# Side-chain changes in a minibinder against a VapC toxin

An arginine stands on one of the target's helices, a positive charge at a site otherwise rich in aspartate and glutamate. The target is a VapC family toxin from a type II toxin-antitoxin system in Chloroflexota, and the binder is a 76-residue miniprotein. Every structure and outcome here is computed, and no binding has been measured.

Target sequence: MNTIAASPPEENVPRNYVLDSFAIIGYFDDEPGSEIVGDLIRQVPKSASLFLSIINFGEIAYEAERERGDAGLQTRLAEVRSLPIAFVAADETTVLAAAHIKAKHPVSYADAFAIALAQELKATIVTGDPEFRTVEKFVDILWLREPERKRKQIEKKQAKERRATYRVKSNRERHPK

Starting binder: MTRREFLVAAAAKKDPELAEFIRKLSRKELKEVLNSLEKNGKPDPELVAKLPNGKAEEYVDMIQDIYFEDYPPALQ

Folding the sequences together gives this model.
């Protein structure tokens, strides 16, 4: 099968992003990584299209109501509705796709809907929820936080680079633990 | 716009020192201020205690005006 290299230039088509509840809640609450979400919002509609599964919208709703009562719920609903983000309904096909993902991967049922939507739209998932690490092979992820595993790899690379800088004194005698 | 970004921008139009104060709030402090405004109509008393003594009432009035005039899109 040949790679389609003659596809229309992507600069005329916005990139698709699926945001989960982690991304949306973290954005409004100014959590680490919220600036990444803000950058995506500023790219709509020219460079980005943003999507939210209706199931993840439900998560945002019940979390707000649980934490802040009805007043907090109504505020959060208005906040999310103000975003340039498309809410995507879940039909039977979507439910069965999410159920298949749930059966195969250790993710919550709600996360499975975000994954199913991202596969359908060939979208990048925007999240900091570490559960999505288990599906990195199948969907592209824009991390709002470095996964613990990647953070440790970055720390190892930085330590190795520092040792290479001091190469005059034998670096081979030092071993990472 | 995040809740912090909105408050800081609106405060900067009224008083840059208030904007700086809000900008420096920890995430927890900001959440408590906003929750108190939602629930009680006024900012958290512990935050109010941190405002400059000569300007506390003035700044409380500004924070309330900013929040209730422009921020929650809830019906009034």
């Amino acid at each position: 099968m040949n790679t389609i290299a003659a596809s229309p230039p992507e600069e005329n088509v916005p990139r698709n992003y699926v945001l989960d509840s982690f991304a949306i809640i973290g954005y409004f609450d100014d959590e680490p990584g919220s600036e990444i979400v803000g950058d995506l919002i500023r790219q709509v509609p020219k460079s980005a299209s943003l999507f939210l599964s209706i199931i993840n919208f439900g998560e945002i709703a019940y979390e707000a109501e649980r934490e802040r009562g009805d007043a907090g719920l109504q505020t959060r609903l208005a906040e999310v509705r103000s975003l340039p983000i498309a809410f995507v309904a879940a039909d039977e096909t979507t439910v069965l796709a999410a159920a298949h993902i749930k059966a195969k991967h250790p993710v919550s049922y709600a996360d499975a809907f975000a994954i199913a939507l991202a596969q359908e739209l060939k979208a990048t998932i925007v999240t900091g929820d570490p559960e999505f690490r288990t599906v990195e092979k199948f969907v592209d992820i824009l991390w709002l936080r470095e996964p613990e595993r990647k953070r440790k790899q970055i720390e190892k690379k930085q330590a190795k680079e520092r040792r290479a800088t001091y190469r005059v004194k034998s670096n081979r005698e030092r071993h990472p633990k | 716009m995040t809740r912090r970004e909105f408050l800081v921008a609106a405060a900067a139009k009224k008083d840059p020192e208030l904007a700086e104060f809000i900008r420096k709030l920890s995430r927890k402090e900001l959440k408590e201020v906003l929750n108190s405004l939602e629930k009680n109509g006024k900012p958290d008393p512990e935050l109010v205690a941190k405002l400059p003594n000569g300007k506390a009432e003035e700044y409380v009035d500004m924070i309330q005006d900013i929040y209730f005039e422009d921020y929650p899109p809830a019906l009034q």

That arginine is the target's R68, and the binder's E38 forms a salt bridge with it. Binder R3, R4 and K31 pair with target D29, D30 and E67, while binder Y71 hydrogen-bonds to target E79. Each variant is made from, and compared with, the best design so far: the incumbent.

## R4H/R27K

R4H/R27K leaves predicted binding about level, and the incumbent stays. In the binder's first helix, histidine gives up R4's salt bridge to target D30. In the third helix, R27 lay against target E31, whereas lysine forms its own bridge to D30. One change may compensate for the other.

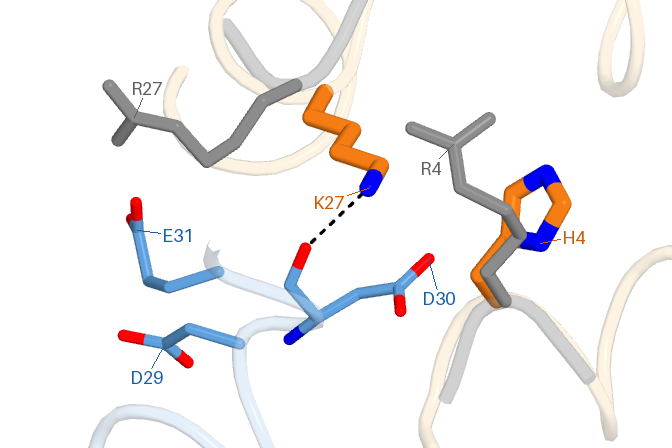
R4H/R27K near target D29, D30 and E31, with old side chains gray, new ones orange and target residues blue. Each close-up shows one of several predicted models, with close polar atoms joined by dashes; the discussion ignores those that don't recur across predictions.

## R3E

R3E comes out behind in the prediction, with no reliable binding pose. R3 bridges to target D29 and rests on E79, though it also lies near the positive R68 and R76. Glutamate might suit those arginines, but repulsion from the two acids probably matters more.

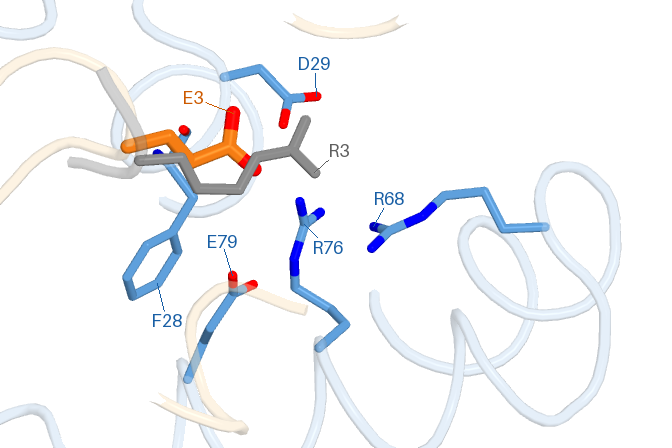
R3E overlaid on the incumbent's pose, among target F28, D29, R68, R76 and E79.

## R3A/K31Q

R3A/K31Q is predicted to bind worse, and its placement is uncertain. The changes remove the charges that pair with target D29 and E67. Either loss could be responsible.

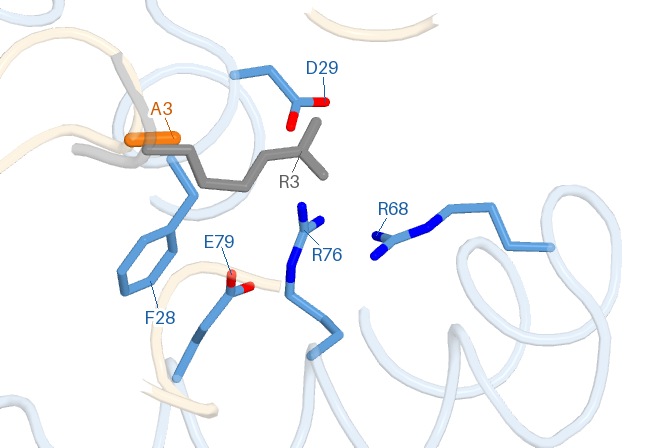
R3A overlaid on the incumbent's pose, near target D29 and E79.

## L37F/P43A

With L37F/P43A, computed binding hardly moves, and neither change is kept. Binder position 37, in the third helix, and position 43, in a loop, make no lasting target contact before or after.

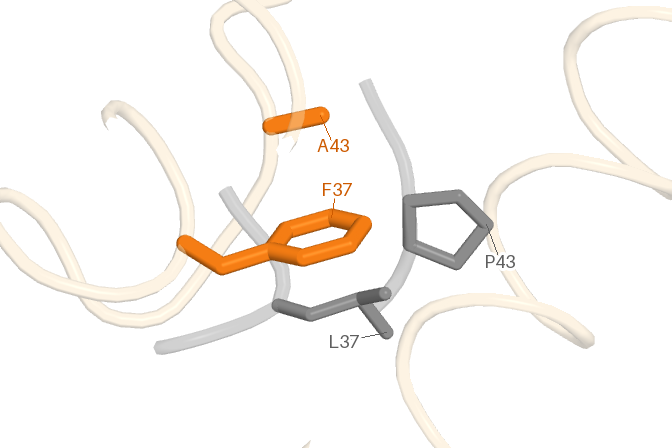
L37F/P43A, with no target residue close enough to draw.

## S26T/Y67F

S26T/Y67F outperforms in silico and becomes the incumbent. Loop position 26 stays clear of the target, while F67, in the fifth helix, just grazes target T75 where tyrosine made no steady contact. Binder R3 moves its salt bridge from target D29 to E79, and binder E38 settles against target R68. The gain may be indirect, and neither change can claim it alone.

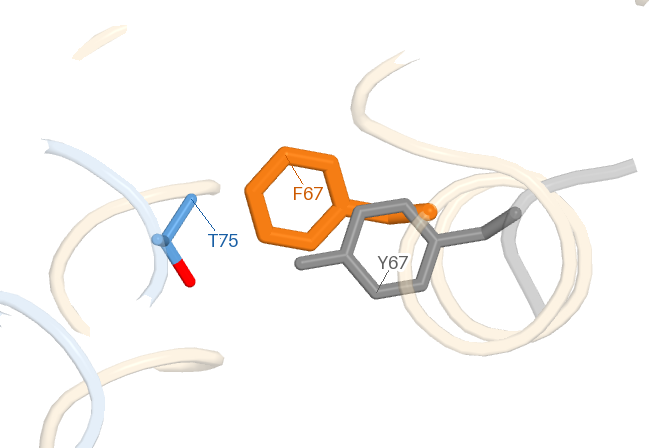
Y67F beside target T75.

## R4Y/E38R

R4Y/E38R sends computed binding sharply down and leaves the pose unresolved. Tyrosine cannot reproduce R4's salt bridge to target D30. E38 lay against target R68 and G72, and arginine there would replace attraction to R68 with repulsion. That reversal is the likelier culprit, since R4H/R27K tolerates losing R4.

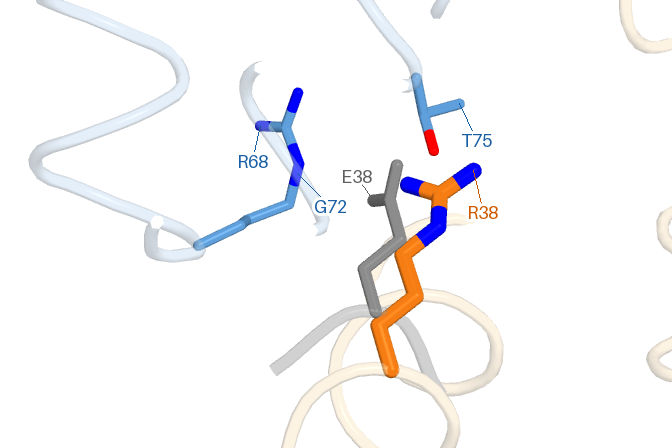
E38R overlaid on the incumbent's pose, near target R68, G72 and T75.

## R27N/E38Q

R27N/E38Q falls far behind in the prediction, with no dependable pose. Asparagine is shorter than binder R27, which lies across target D30, E31 and P32. Glutamine keeps E38's length but lacks the charge that pairs with target R68. Both losses could contribute.

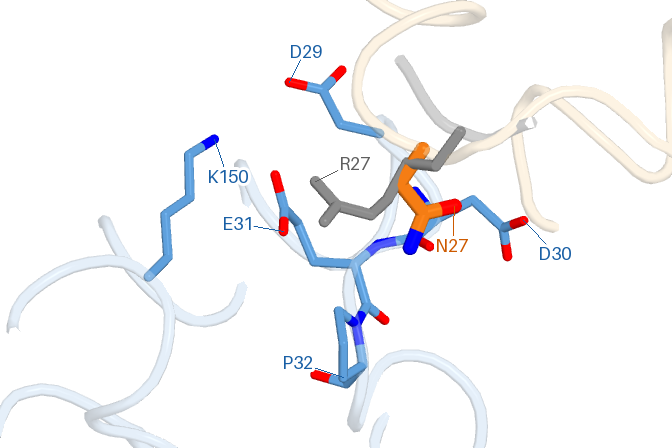
R27N overlaid on the incumbent's pose, beside target D30, E31 and P32.

## M1T/R3Y

M1T/R3Y underperforms in silico and cannot be placed with confidence. M1 hydrogen-bonds to target Y27 through backbone, which need not depend on methionine. R3 rests on target F28, shares a backbone hydrogen bond with it and bridges to E79. Losing that charge seems the more probable cause.

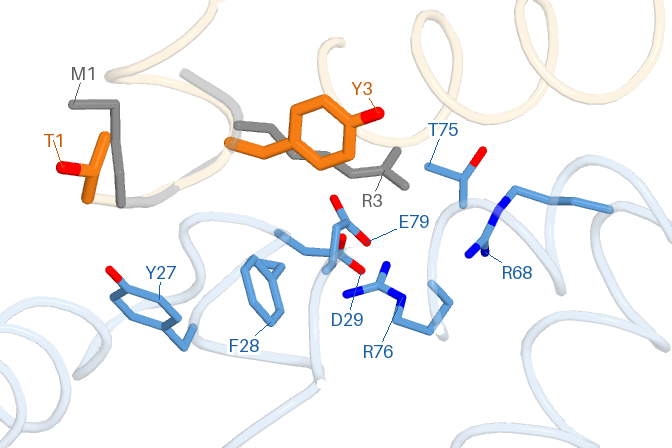
M1T/R3Y overlaid on the incumbent's pose, near target Y27, F28 and E79.

## R27Y

R27Y is predicted to bind better and takes over as incumbent. Tyrosine covers the same target loop residues as arginine did: D30, E31 and P32. A flat, rigid ring may fit this surface better, especially against proline. One turn along the helix, binder K31 gains a salt bridge to target D29.

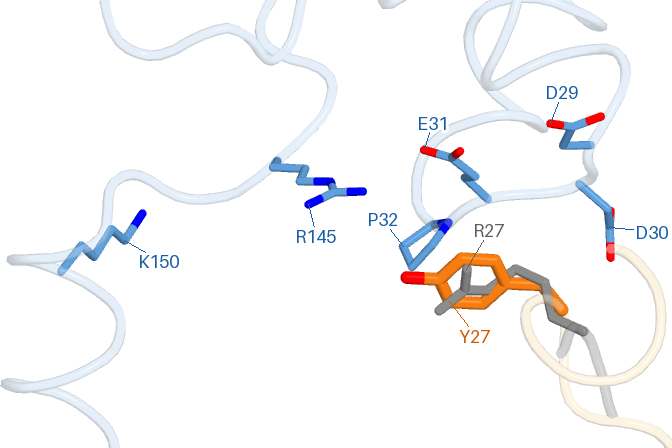
R27Y beside target D29, D30, E31 and P32.

## K31R

K31R lowers computed binding. Arginine still touches target D29, but its salt bridge goes to target E31 instead. The charge is unchanged, so lysine's shorter reach and compact tip may suit D29 better.

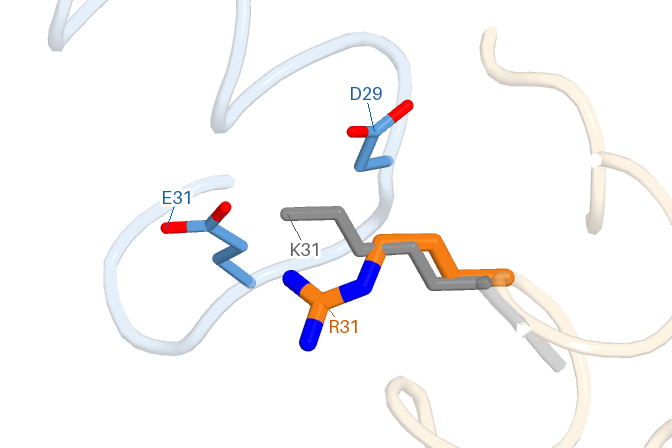
K31R with target D29 and E31.

## K28E/K31R

K28E/K31R is predicted to bind much worse, and no clear pose emerges. The variant again replaces the lysine that pairs with target D29, and also reverses a third-helix charge that has no steady target partner. The contacts do not explain why the drop exceeds that of K31R alone.

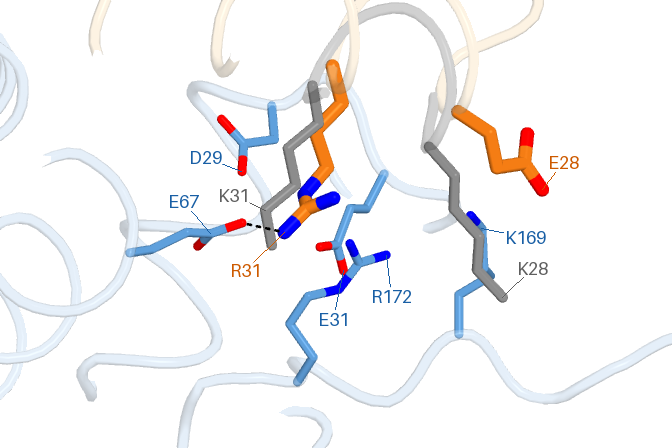
K28E/K31R near target D29, E31 and E67.

## T2S/Y27R

T2S/Y27R comes out behind in the prediction. T2, near the binder's N-terminus, rests on target Y27, while serine only brushes that ring and F28. The restored binder R27 hydrogen-bonds to the backbone of target D30, but binder K31 loses its packing against D29. This fits the earlier preference for tyrosine, though serine may share the blame.

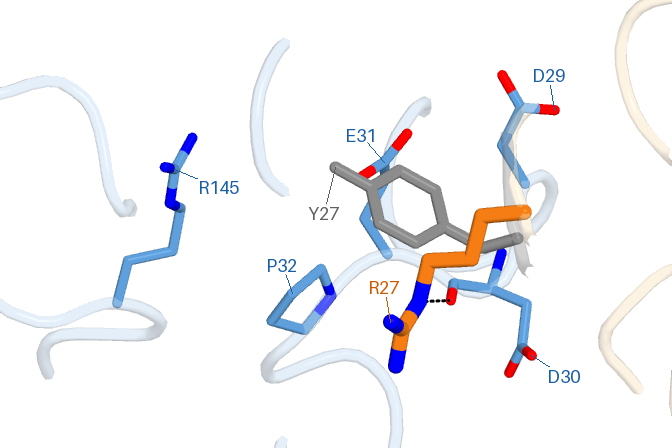
Y27R beside target D29, D30, E31 and P32.

## T2S/E57A

Computed binding goes down with T2S/E57A. Serine lies against target F28 rather than target Y27, and position 57, in the fifth helix, has no steady target contact either way. Threonine's methyl group may help seat the N-terminus, although an indirect effect of E57A remains possible.

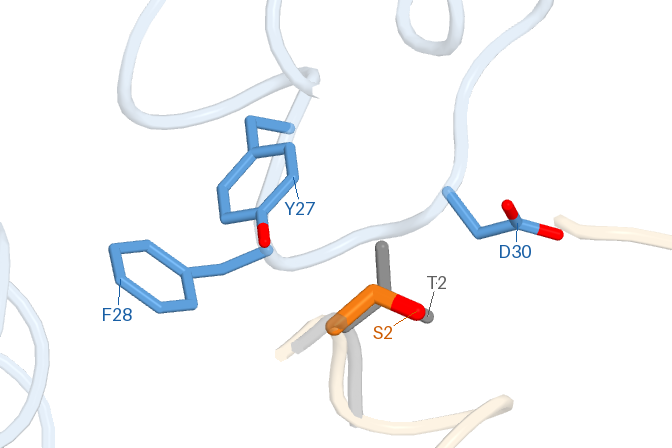
T2S near target Y27, F28 and D30.

## R3Y/Y71K

R3Y/Y71K underperforms badly in silico, leaving the pose in doubt. Both binder partners of target E79 are replaced: R3 with its salt bridge, and Y71 with its hydrogen bond and a ring that also meets target T75. Lysine could in principle pair with E79, but it does not rescue this variant.

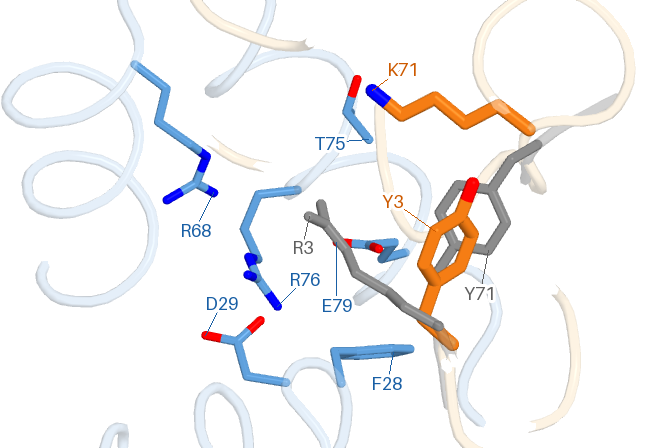
R3Y/Y71K overlaid on the incumbent's pose, near target F28, T75 and E79.

## Y27S/L51I

Y27S/L51I is predicted to bind far worse, with no trustworthy placement. Serine is too small to cover target D30, E31 and P32 as the tyrosine does. L51 is a loop residue without steady target contact, so the missing ring is the more likely explanation.

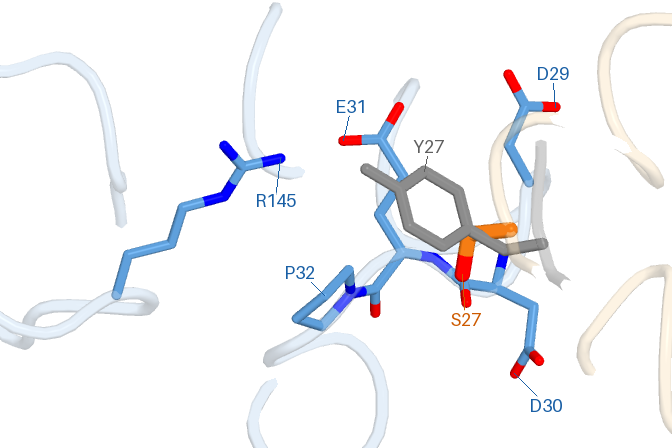
Y27S overlaid on the incumbent's pose, beside target D30, E31 and P32.

## K28E/P72V

K28E/P72V comes out far ahead in the prediction and becomes the incumbent. Position 28 still makes no steady target contact. In the fifth helix, P72 skimmed target A78, and valine skims T75 instead. Binder L75 shifts from target S82 onto A78 and E79, while binder Y71 leaves target T75.

Replacing proline restores a backbone hydrogen-bond donor and may let this helix settle differently. The two changes arrive together, however, so the credit cannot be divided.

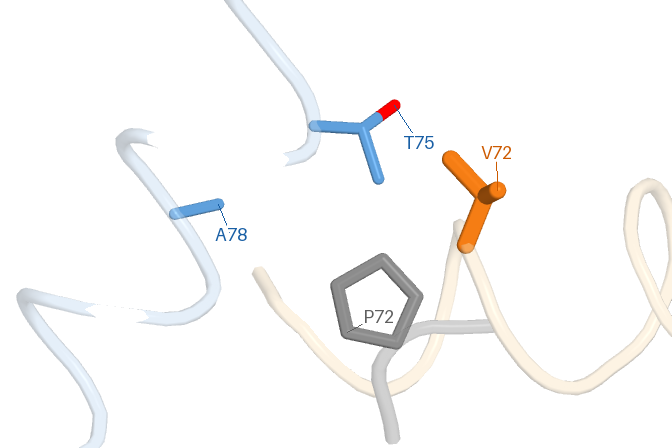
P72V near target T75 and A78.

## N35S/E38D

With N35S/E38D, computed binding drops steeply. Both third-helix residues lay against target R68. Serine makes a backbone hydrogen bond to it, but aspartate holds no steady target contact, and binder K31 also loses target D29. Aspartate keeps the charge and is one carbon shorter, which suggests that reach matters here too.

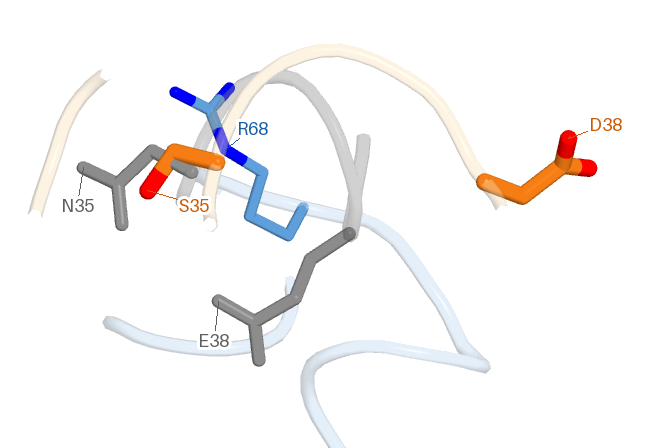
N35S/E38D beside target R68, with the incumbent overlaid on the new pose.

## R3S/Y71F

R3S/Y71F lands far behind in the prediction and lacks a convincing pose. Serine removes R3's charge, and phenylalanine removes Y71's hydroxyl. Target E79 would thus lose both its salt bridge and its hydrogen bond, though their separate costs are unknown.

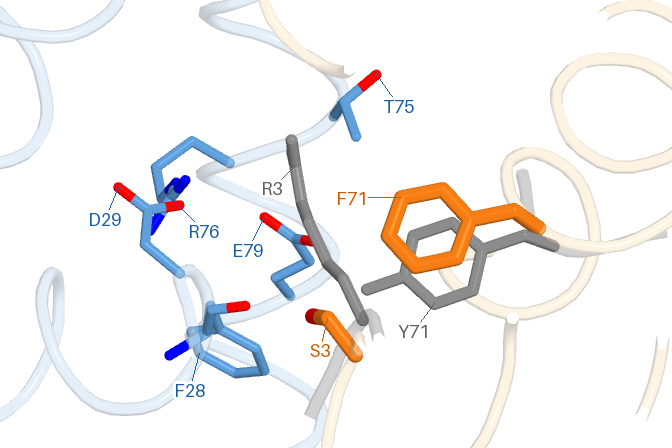
R3S/Y71F overlaid on the incumbent's pose, near target F28, T75 and E79.

## The final design

The best design carries S26T/R27Y/K28E/Y67F/P72V. It is predicted to bind far better than the starting binder, with a confidently modelled interface.

Final binder: MTRREFLVAAAAKKDPELAEFIRKLTYEELKEVLNSLEKNGKPDPELVAKLPNGKAEEYVDMIQDIFFEDYVPALQ

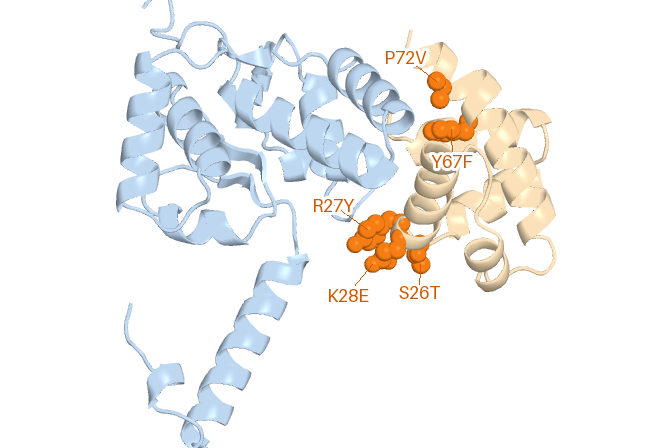
The final complex, with the target pale blue, the binder pale orange and the changed side chains as orange spheres.

## What this target wants

At the target's D29–P32 loop, the predictions favor an aromatic ring at binder position 27 and lysine at 31, paired with D29. Arginine does less well at both positions, and variants with asparagine or serine at 27 fare poorly. R4 pairs with target D30 but appears replaceable when a lysine at 27 takes over.

At target R68, they favor glutamate at binder position 38, flanked by N35 and K39. Every variant that shortens, neutralizes or reverses E38 falls far behind, although each carries a second change.

At target E79, they favor the binder's R3 and Y71, with L75 alongside and T2 resting on target Y27. No variant that replaces R3 keeps a confident pose. T26, E28, F67 and V72 are worth retaining as the pairs in which they arrived, despite making little direct contact.

The predictions argue against removing these charged anchors, and against assuming that a similar side chain, even one of the same charge, will reach the same partner.